Engineer: Which surface does this binder cover? The target is an M15 family metallopeptidase from Deinococcus, perhaps only one domain of it, and the binder is an 89-residue minibinder.
Target sequence: MRFKPLFRRMYGITAAQVQKSLTTVKWFGQPLKVTRINGVDRSLRAMAAELERSPEFQPFVSPSAGTFLWRTIAGTPRLSVHSFGGAIDLNVARSSYWAWNGCQEGQRGIVYRNAFPLALVQVFERHGWIWGGRWYYHDTMHFEYRPELTGAEACQQRP
Starting binder sequence: NRVERLEDRGMEINQRIQELIQYLKEEGPSPRAVRMIRVLYRLLQRAIEFFNEADRIKDNPTEEDIERLRRMLDRIERALERVERLVEQ

The two are predicted to dock like this:
């Protein structure tokens, strides 16, 4: 579930306000901007340290396609979770997004594909991140920091 | 210092790449959008190479080091600008 007004109060109302809370986390050689709010930066750093000990997962997590980006979700006035610095997209080359599988929004029987190891997903979930690959409109590269909602929400509330 | 300014430029380029990936991902499925995302992914890999090189030389950069870093960013940005123009068509 995404509550834009709550996210704005927690992480900032404007791009300038959000940017004041950003910090840089080194992610497998890549500097990434994430928010300090709610401990997002600490969680990401802890995950990086754990994943450094698991080289079998490293091709899936690096390079990241991004973290902070101030933008709306296509076709809606709603801000992406990336706008608050609390999301990360992982290795695009190892990922699947529901629309890339020949599917249309509203279609019954969305074609699901996933190459991410579930053990890797569990590392993220233990650190408070929900996985876009569990959504009906799946995005296997996408994780959001939602420790209060770990596993409780489905993508039906995304516009 | 000059390395820090180049790193700031690299961060700006990295943000532009991220923005374009998200736009293409959400615009809708097409083979063209997938191909453009793959190009942008390779630019992310080149940006990592830039950041690693900047870290390696930042304590004692030579003039040649600074120029090499600048050329790395110039190449990435030129390629990114081509993708940006194609998306705007």
């Amino acid at each position: 579930m995404r509550f834009k007004p709550l996210f704005r109060r927690m992480y900032g109302i404007t791009a300038a306000q959000v940017q004041k809370s950003l910090t840089t986390v080194k992610w497998f050689g890549q500097p990434l901007k994430v928010t300090r709010i709610n401990g997002v930066d600490r969680s990401l750093r802890a995950m990086a340290a754990e994943l450094e000990r698991s080289p079998e997962f490293q091709p899936f997590v690096s390079p990241s396609a991004g973290t902070f980006l101030w933008r709306t979700i296509a076709g809606t006035p709603r801000l992406s979770v990336h706008s608050f610095g609390g999301a990360i997209d992982l290795n695009v080359a190892r990922s699947s997004y529901w629309a890339w599988n020949g599917c249309q929004e509203g279609q019954r029987g969305i074609v699901y594909r996933n190459a991410f190891p579930l053990a890797l997903v569990q590392v993220f979930e233990r650190h408070g991140w929900i996985w876009g690959g569990r959504w009906y409109y799946h995005d296997t590269m996408h994780f959001e920091y939602r420790p209060e909602l770990t596993g409780a929400e489905a993508c039906q509330q995304r516009p | 210092n000059r390395v820090e300014r180049l790193e700031d430029r690299g961060m700006e380029i990295n943000q532009r790449i991220q923005e374009l990936i998200q736009y293409l991902k959400e615009e809708g499925p097409s083979p063209r959008a997938v191909r453009m995302i793959r190009v942008l992914y390779r630019l992310l890999q080149r940006a990592i190479e830039f950041f690693n090189e900047a870290d390696r030389i930042k304590d004692n950069p030579t003039e040649e080091d600074i120029e090499r870093l600048r050329r790395m960013l110039d190449r990435i940005e030129r390629a990114l600008e081509r993708v940006e123009r194609l998306v705007e068509q």

Analyst: It covers a mixed surface. At one end, the target's Asp89 and Asp139 give negative charge beside the aromatic Tyr97, Trp98 and Trp100. In the middle, a loop from Ser62 to Arg71 offers Pro63, small residues, exposed backbone and Leu69. At the other end lie Pro31, Lys33 and Lys26. Two binder helices lie across all this: helix 1 carries Met11, Gln18, Glu19, Gln22, Lys25 and Glu26, and helix 2 carries Val34, Ile37, Tyr41, Leu44, Ile48, Phe51 and Asp55. Every structure and every gain, loss or tie discussed here is a computed estimate, not a measurement. The starting binder is the first reference.

Engineer: The first step is Lys25His. Lys25 sits near the end of helix 1, forming salt bridges with the target's Asp89 and Asp139 and touching Tyr97, Trp100 and Met141. Is the substitution positive, negative or null for affinity?

Analyst: Null, most likely, so the reference keeps Lys25. His25 still lies against Tyr97, Trp100 and Met141 and hydrogen-bonds to Asp139, but both salt bridges go, and the binder's Gln22 loses its hydrogen bond to Asp89. The retained aromatic contacts may offset the weaker charge pairing.

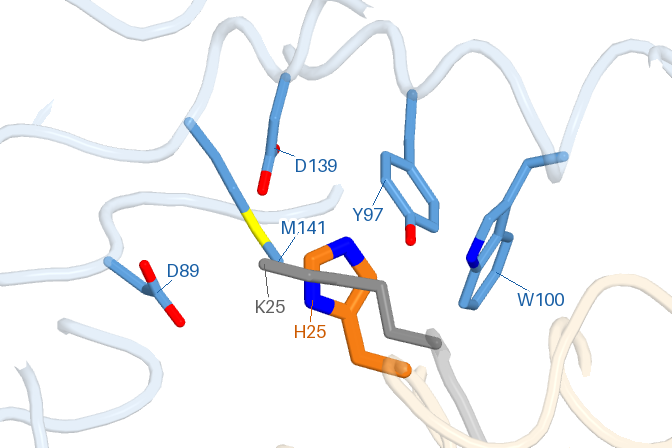
Lys25His, with the old side chain in gray, the new one in orange and the target's Asp89, Tyr97, Trp100, Asp139 and Met141 in blue. These views use one predicted model apiece and draw its polar contacts as dashes; the text counts only contacts that most of the models share.

Engineer: Next is Gln18His, in the middle of helix 1. Gln18 rests on the target's Ala65 and Gly66, and its side chain hydrogen-bonds to the backbone of Thr67. What is the impact on binding strength?

Analyst: Binding strength is predicted to increase, and His18 joins the reference. The hydrogen bond to Thr67 is gone, but His18 covers more of the target: Ala65, Gly66, Thr67, Leu69 and His82. A plausible reason is that the ring fills this stretch of loop better than the glutamine does. Elsewhere, the binder's Tyr41 gains a hydrogen bond to the backbone of Leu90, while Pro29 loses its contact with Ala99.

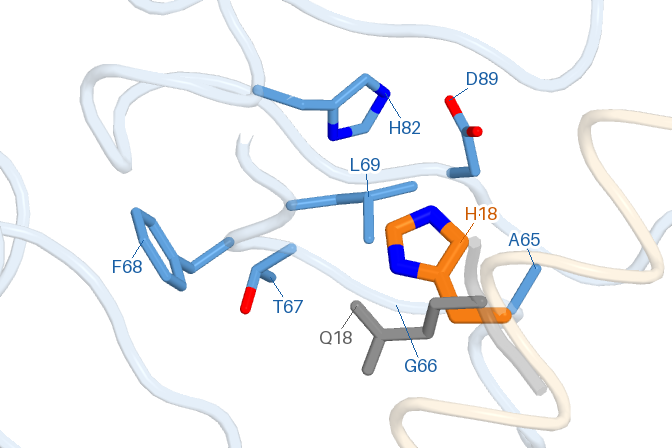
Gln18His, drawn with the target's Ala65, Gly66, Thr67, Phe68, Leu69, His82 and Asp89.

Engineer: With His18 in place, the step is Gly28Trp. Gly28 is in the loop between the helices, only just within reach of the target's Trp98. Does the variant outperform the reference?

Analyst: No, the two are predicted to perform alike, and Gly28 stays. Trp28 makes no steady contact with the target. Lys25 and Ile37 both gain contact with Trp100, while Tyr41 loses its hydrogen bond to Leu90. A large aromatic side chain probably adds little where it finds no surface to cover.

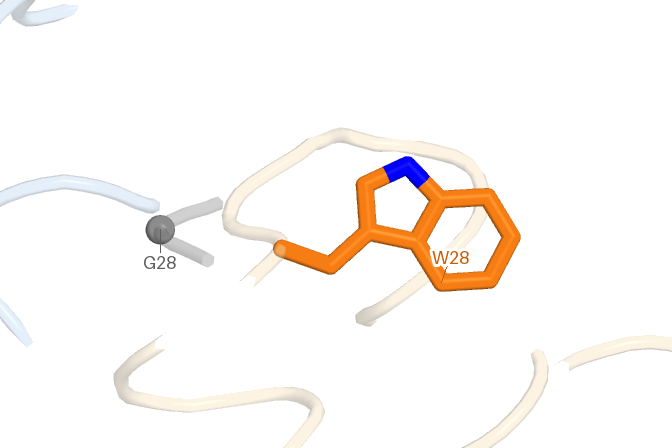
Gly28Trp, with the old binder laid onto the new pose and no target residue close enough to be drawn.

Engineer: Now two substitutions together, Lys25Arg and Phe51Ile. Lys25 pairs with Asp89 and Asp139; Phe51, far along helix 2, lies against the target's Pro31. How does the pair change affinity?

Analyst: It probably leaves affinity unchanged, so neither substitution is carried forward. Arg25 keeps the salt bridge with Asp139 but not the one with Asp89. It lies against Tyr97, Trp100 and Met141, and its backbone hydrogen-bonds to Trp100. Ile51 still touches Pro31. The whole pose shifts: Pro29, Ala33 and Val34 move onto Trp100, while Gln15 loses its hydrogen bond to the backbone of Phe68, and His18 and Ile21 lose contacts with Thr67 and Ala65. These gains and losses may balance, but the pair can't show what either substitution does alone.

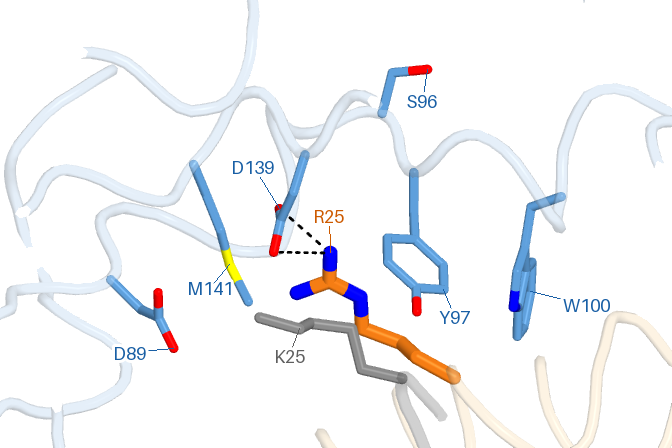
Lys25Arg, drawn with the target's Asp89, Ser96, Tyr97, Trp100, Asp139 and Met141.

Engineer: The next step changes Phe51 by itself: Phe51Arg, still facing Pro31. Positive, negative or null?

Analyst: Negative, most likely, and by a large margin; Phe51 stays. The model doesn't settle on a reliable placement for this variant, so there are no new contacts to read. Swapping a hydrophobic ring for a charged chain beside a proline is a likely reason for the loss.

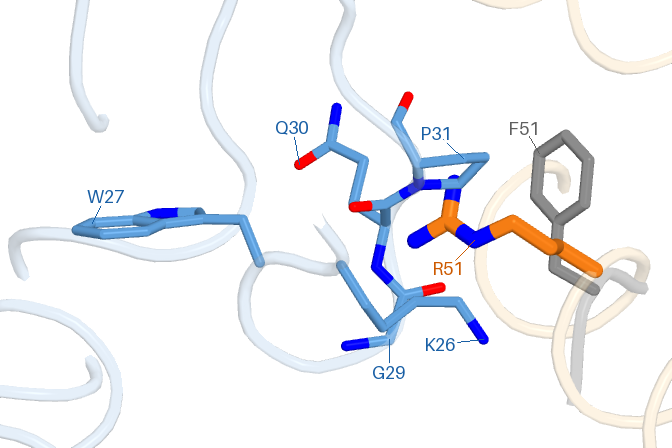
Phe51Arg, with the variant laid onto the earlier design's pose and the target's Lys26, Trp27, Gly29, Gln30 and Pro31 drawn.

Engineer: Another pair: Lys25Ser with Asp55Lys. Asp55, further along helix 2 than Phe51, forms a salt bridge with the target's Lys26. What happens to binding strength?

Analyst: Binding strength is predicted to decrease sharply, and the reference is unchanged. Ser25 has no steady contact, so both salt bridges to Asp89 and Asp139 disappear. At the other end, Lys55 brings positive charge close to Lys26. Lost attraction at one site and like charges at the other both fit the result, though their shares can't be separated. New contacts from Pro29 and Val34 to Trp100 evidently don't compensate.

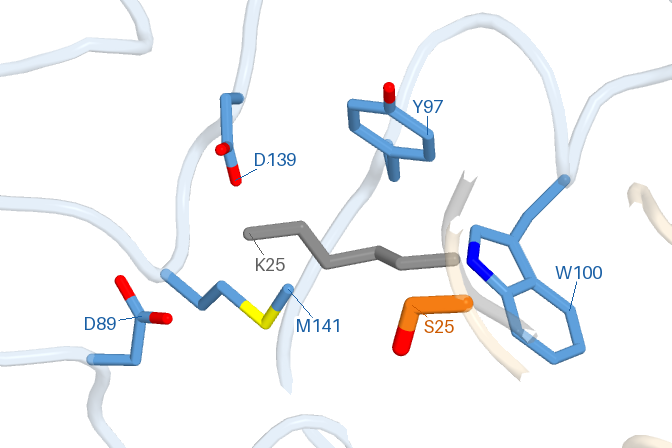
Lys25Ser, drawn with the target's Asp89, Tyr97, Trp100, Asp139 and Met141.

Engineer: Back to position 51 with Phe51Met, which swaps the ring for a flexible hydrophobic chain. Does it outperform the reference?

Analyst: No, it is predicted to underperform badly, so Phe51 remains. Yet Met51 still lies against Pro31, and Ile37 even gains contact with Trp100. The contacts don't explain so large a drop.

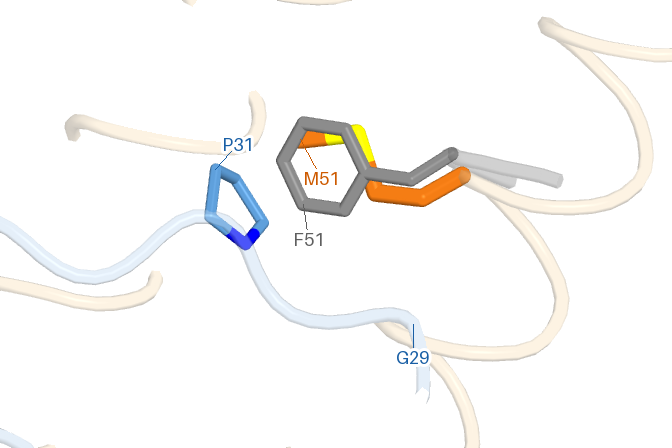
Phe51Met, drawn with the target's Gly29 and Pro31.

Engineer: Then Lys25Leu and Phe51Leu together, putting leucine at the acidic end and at the Pro31 end. How does this change affinity?

Analyst: It probably lowers it a great deal, and both original residues stay. Neither leucine has a trustworthy modelled position. Leucine can't form salt bridges with Asp89 and Asp139, which may be part of the problem, but the change at position 51 comes with it and the blame can't be divided.

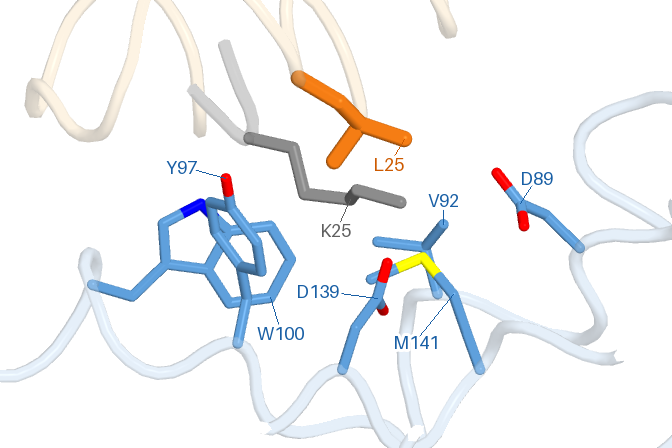
Lys25Leu, drawn with the target's Asp89, Val92, Tyr97, Trp100, Asp139 and Met141.

Engineer: Gln15Lys is next. Gln15 is in helix 1, and its side chain hydrogen-bonds to the backbone of the target's Phe68. Positive, negative or null?

Analyst: Null, most likely; Gln15 is kept. Lys15 gives up that hydrogen bond and lies against Leu69 instead, so one modest contact may simply replace another. Lys25 and Ile37 gain contact with Trp100 and Pro29 with Ala99, while Tyr41 loses its hydrogen bond to the backbone of Leu90.

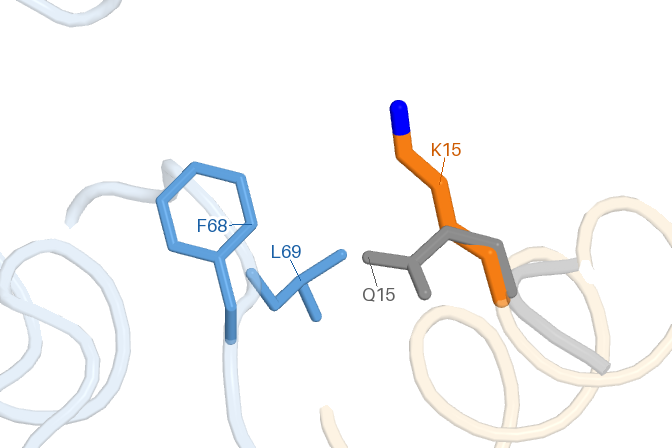
Gln15Lys, drawn with the target's Phe68 and Leu69.

Engineer: On helix 2, the step is Gln45Glu. Gln45 has only a marginal contact with the target's Pro63. What is the effect on binding strength?

Analyst: Binding strength is predicted to be unaffected, and Gln45 stays. Glu45 makes a fuller contact with Pro63, and Lys25, Pro29 and Ile37 all gain contact with Trp100. Proline offers the new charge no partner, which may be why the closer contact brings no benefit.

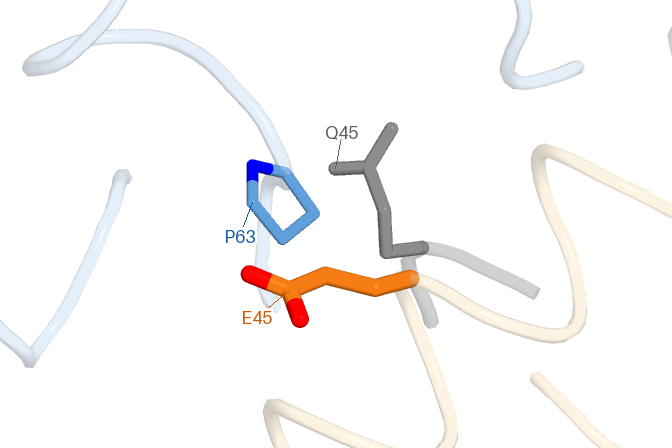
Gln45Glu, drawn with the target's Pro63.

Engineer: Now Tyr23Phe with Leu44Ala. Tyr23, on helix 1, is at the edge of contact with the target's Arg71; Leu44, on helix 2, lies against Pro63. Does the double variant outperform the reference?

Analyst: No, it is predicted to underperform by a wide margin, and both residues are retained. Phe23 settles against Arg71, and Pro29 gains contact with Ala99, but Ala44 is too short to do more than graze Pro63. That lost contact is a plausible cause, though the pair doesn't isolate it.

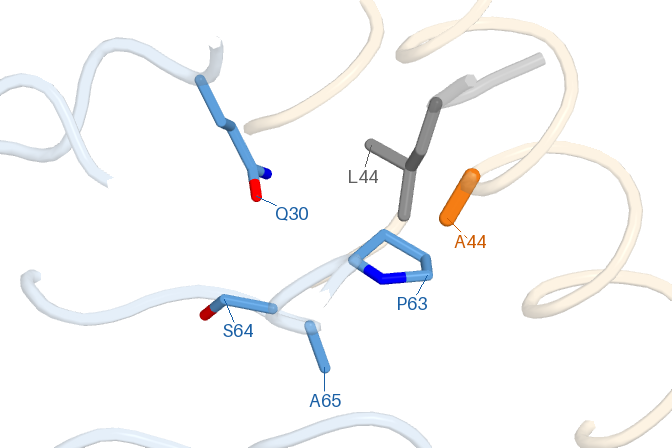
Leu44Ala, drawn with the target's Gln30, Pro63, Ser64 and Ala65.

Engineer: The next step is Ile37Met. Ile37 faces the aromatic end from helix 2 and has only a slight contact with the target's Val92. How does affinity change?

Analyst: It is probably raised, and Met37 joins His18 in the reference. Met37 lies against both Val92 and Trp98, and Pro29 gains contact with Tyr97. The longer hydrophobic chain likely reaches more of this surface.

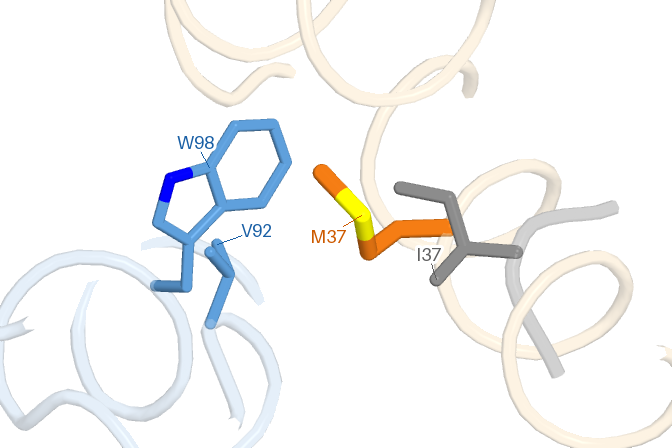
Ile37Met, drawn with the target's Val92 and Trp98.

Engineer: Against that new reference, the step is Leu44Ile, a substitution between two similarly sized hydrophobic residues facing Pro63. Positive, negative or null?

Analyst: Negative, most likely, and strongly so; Leu44 stays. Ile44 keeps the contact with Pro63 and no other contact changes, so the modelled interface gives no reason for the loss.

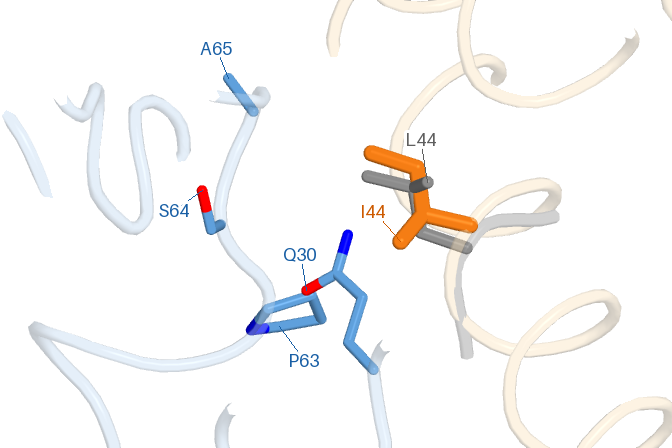
Leu44Ile, drawn with the target's Gln30, Pro63, Ser64 and Ala65.

Engineer: Another pair, on helix 1: Tyr23Val and Glu26Trp. Glu26 forms a salt bridge with the target's Arg71 and touches Ala74. What happens to binding strength?

Analyst: Binding strength is predicted to be unaffected, so neither is adopted. Val23 is as marginal as Tyr23 was. Trp26 keeps Ala74 but can't pair with Arg71; the binder's Glu19 forms that salt bridge instead, which may cushion the change. Val34 gains Trp100, while Ile21 loses Ala65 and Gln22 loses Leu69.

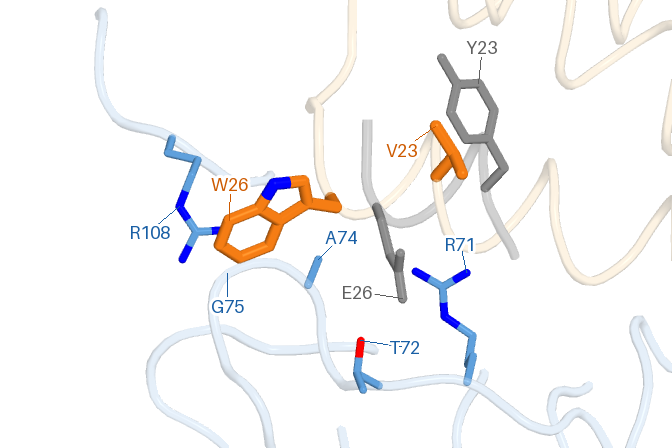
Glu26Trp and Tyr23Val, drawn with the target's Arg71, Thr72, Ala74, Gly75 and Arg108.

Engineer: Next, Gln22Lys with Val34Gln. Gln22 touches the target's Leu69 and Arg71 from helix 1, and Val34 meets Trp98 from the start of helix 2. Does the variant outperform the reference?

Analyst: No, it is predicted to underperform, and the reference is unchanged. On paper Lys22 looks busy: a salt bridge with Asp89, a hydrogen bond to the backbone of Ala65, and contacts with Leu69, Arg71 and His82. Gln34 moves from Trp98 to Trp100, and Met37 loses Trp98. Lys25 gains Tyr97 and Pro29 gains Ala99. Lysine's positive charge beside Arg71 may count against it, but the two substitutions can't be told apart.

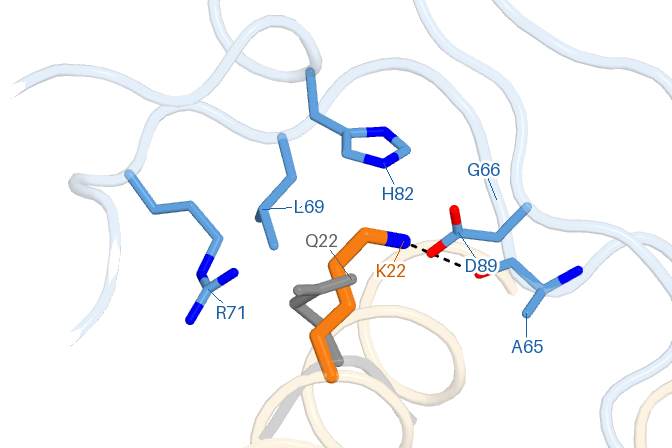
Gln22Lys, drawn with the target's Ala65, Gly66, Leu69, Arg71, His82 and Asp89.

Engineer: Phe51Ile returns, this time without a partner at position 25. How does it change affinity?

Analyst: It probably lowers it greatly, and Phe51 stays. Ile51 still touches Pro31, but Met11 loses Lys33, Ile21 loses Ala65 and Pro29 loses Tyr97. Lys25 gains Tyr97, and Glu26 gains Ile73 and a hydrogen bond to the backbone of Ala74. Isoleucine lacks the aromatic ring, which may matter here. The same substitution held level alongside Lys25Arg, but on an earlier reference with Ile37, so whether Arg25 compensates remains open.

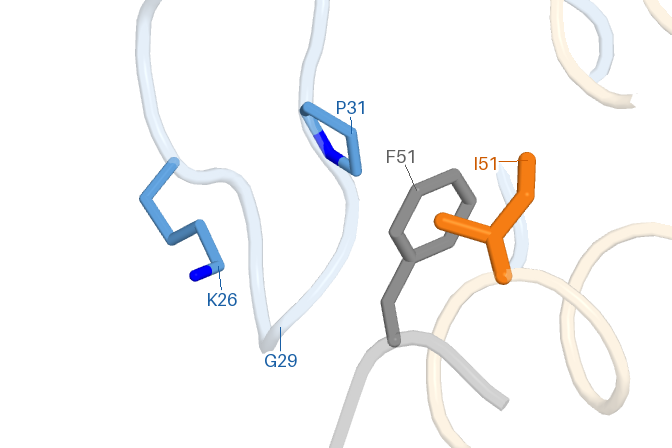
Phe51Ile, drawn with the target's Lys26, Gly29 and Pro31.

Engineer: Then Glu19Asn and Leu44Asn together. Glu19 lies against the target's Leu69 from helix 1, and Leu44 against Pro63 from helix 2. Positive, negative or null?

Analyst: Positive, most likely, and both substitutions enter the reference. Asn19 keeps Leu69 and adds a hydrogen bond to Arg71. Asn44 keeps Pro63 and adds a side-chain hydrogen bond to the backbone of Ser64. These new polar contacts are a likely reason for the gain, though the pair doesn't show which matters more. Tyr23 also gains Ala74, Glu26 gains Ile73, and the backbone of Leu24 hydrogen-bonds to Tyr97. Against that, Ile21 loses Ala65, Gln22 loses Leu69 and Met37 loses Trp98.

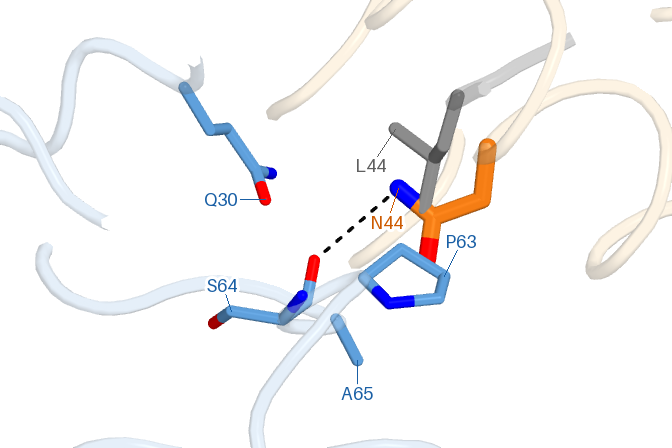
Leu44Asn, drawn with the target's Gln30, Pro63, Ser64 and Ala65.

Engineer: Which design is the overall best, and how does it compare with the start?

Analyst: It is this last reference, carrying Gln18His, Glu19Asn, Ile37Met and Leu44Asn, and it is predicted to bind far better than the starting binder.
Final binder sequence: NRVERLEDRGMEINQRIHNLIQYLKEEGPSPRAVRMMRVLYRLNQRAIEFFNEADRIKDNPTEEDIERLRRMLDRIERALERVERLVEQ

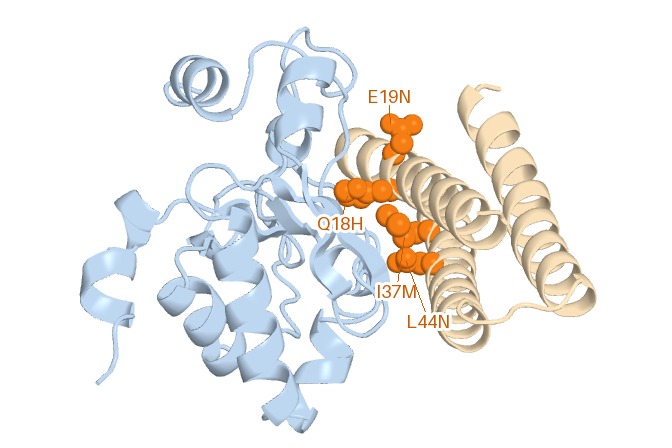
The whole final complex, with the target in pale blue, the binder in pale orange and the side chains that differ from the start as orange spheres.

Engineer: So what does this target want from a binder?

Analyst: The predictions favor matching each end of the surface separately. Facing Asp89 and Asp139, position 25 suits a side chain that can pair with acid: lysine serves well, histidine holds level, and arginine does too in a pair. Serine and leucine appear only in pairs that fall far behind, so they are best avoided there, with some doubt.

Facing Pro31, position 51 favors phenylalanine. Arginine, methionine and isoleucine each cost a great deal alone, even where the proline contact survives. Asp55 is worth keeping opposite Lys26, although its reversal to lysine is tested only in a pair.

Along the middle loop, histidine at position 18 covers the surface well. Position 44 is sensitive: isoleucine does badly alone and alanine badly in a pair, while asparagine, which can reach the backbone of Ser64, belongs to a pair that gains. Asparagine at 19, near Arg71, shares that credit. At the aromatic end, position 37 favors a long, flexible hydrophobic chain such as methionine.

Positions 15, 28 and 45 tolerate the changes tried but gain nothing from them. The broader caution is that a retained contact, or even a new salt bridge, doesn't guarantee a better predicted binder.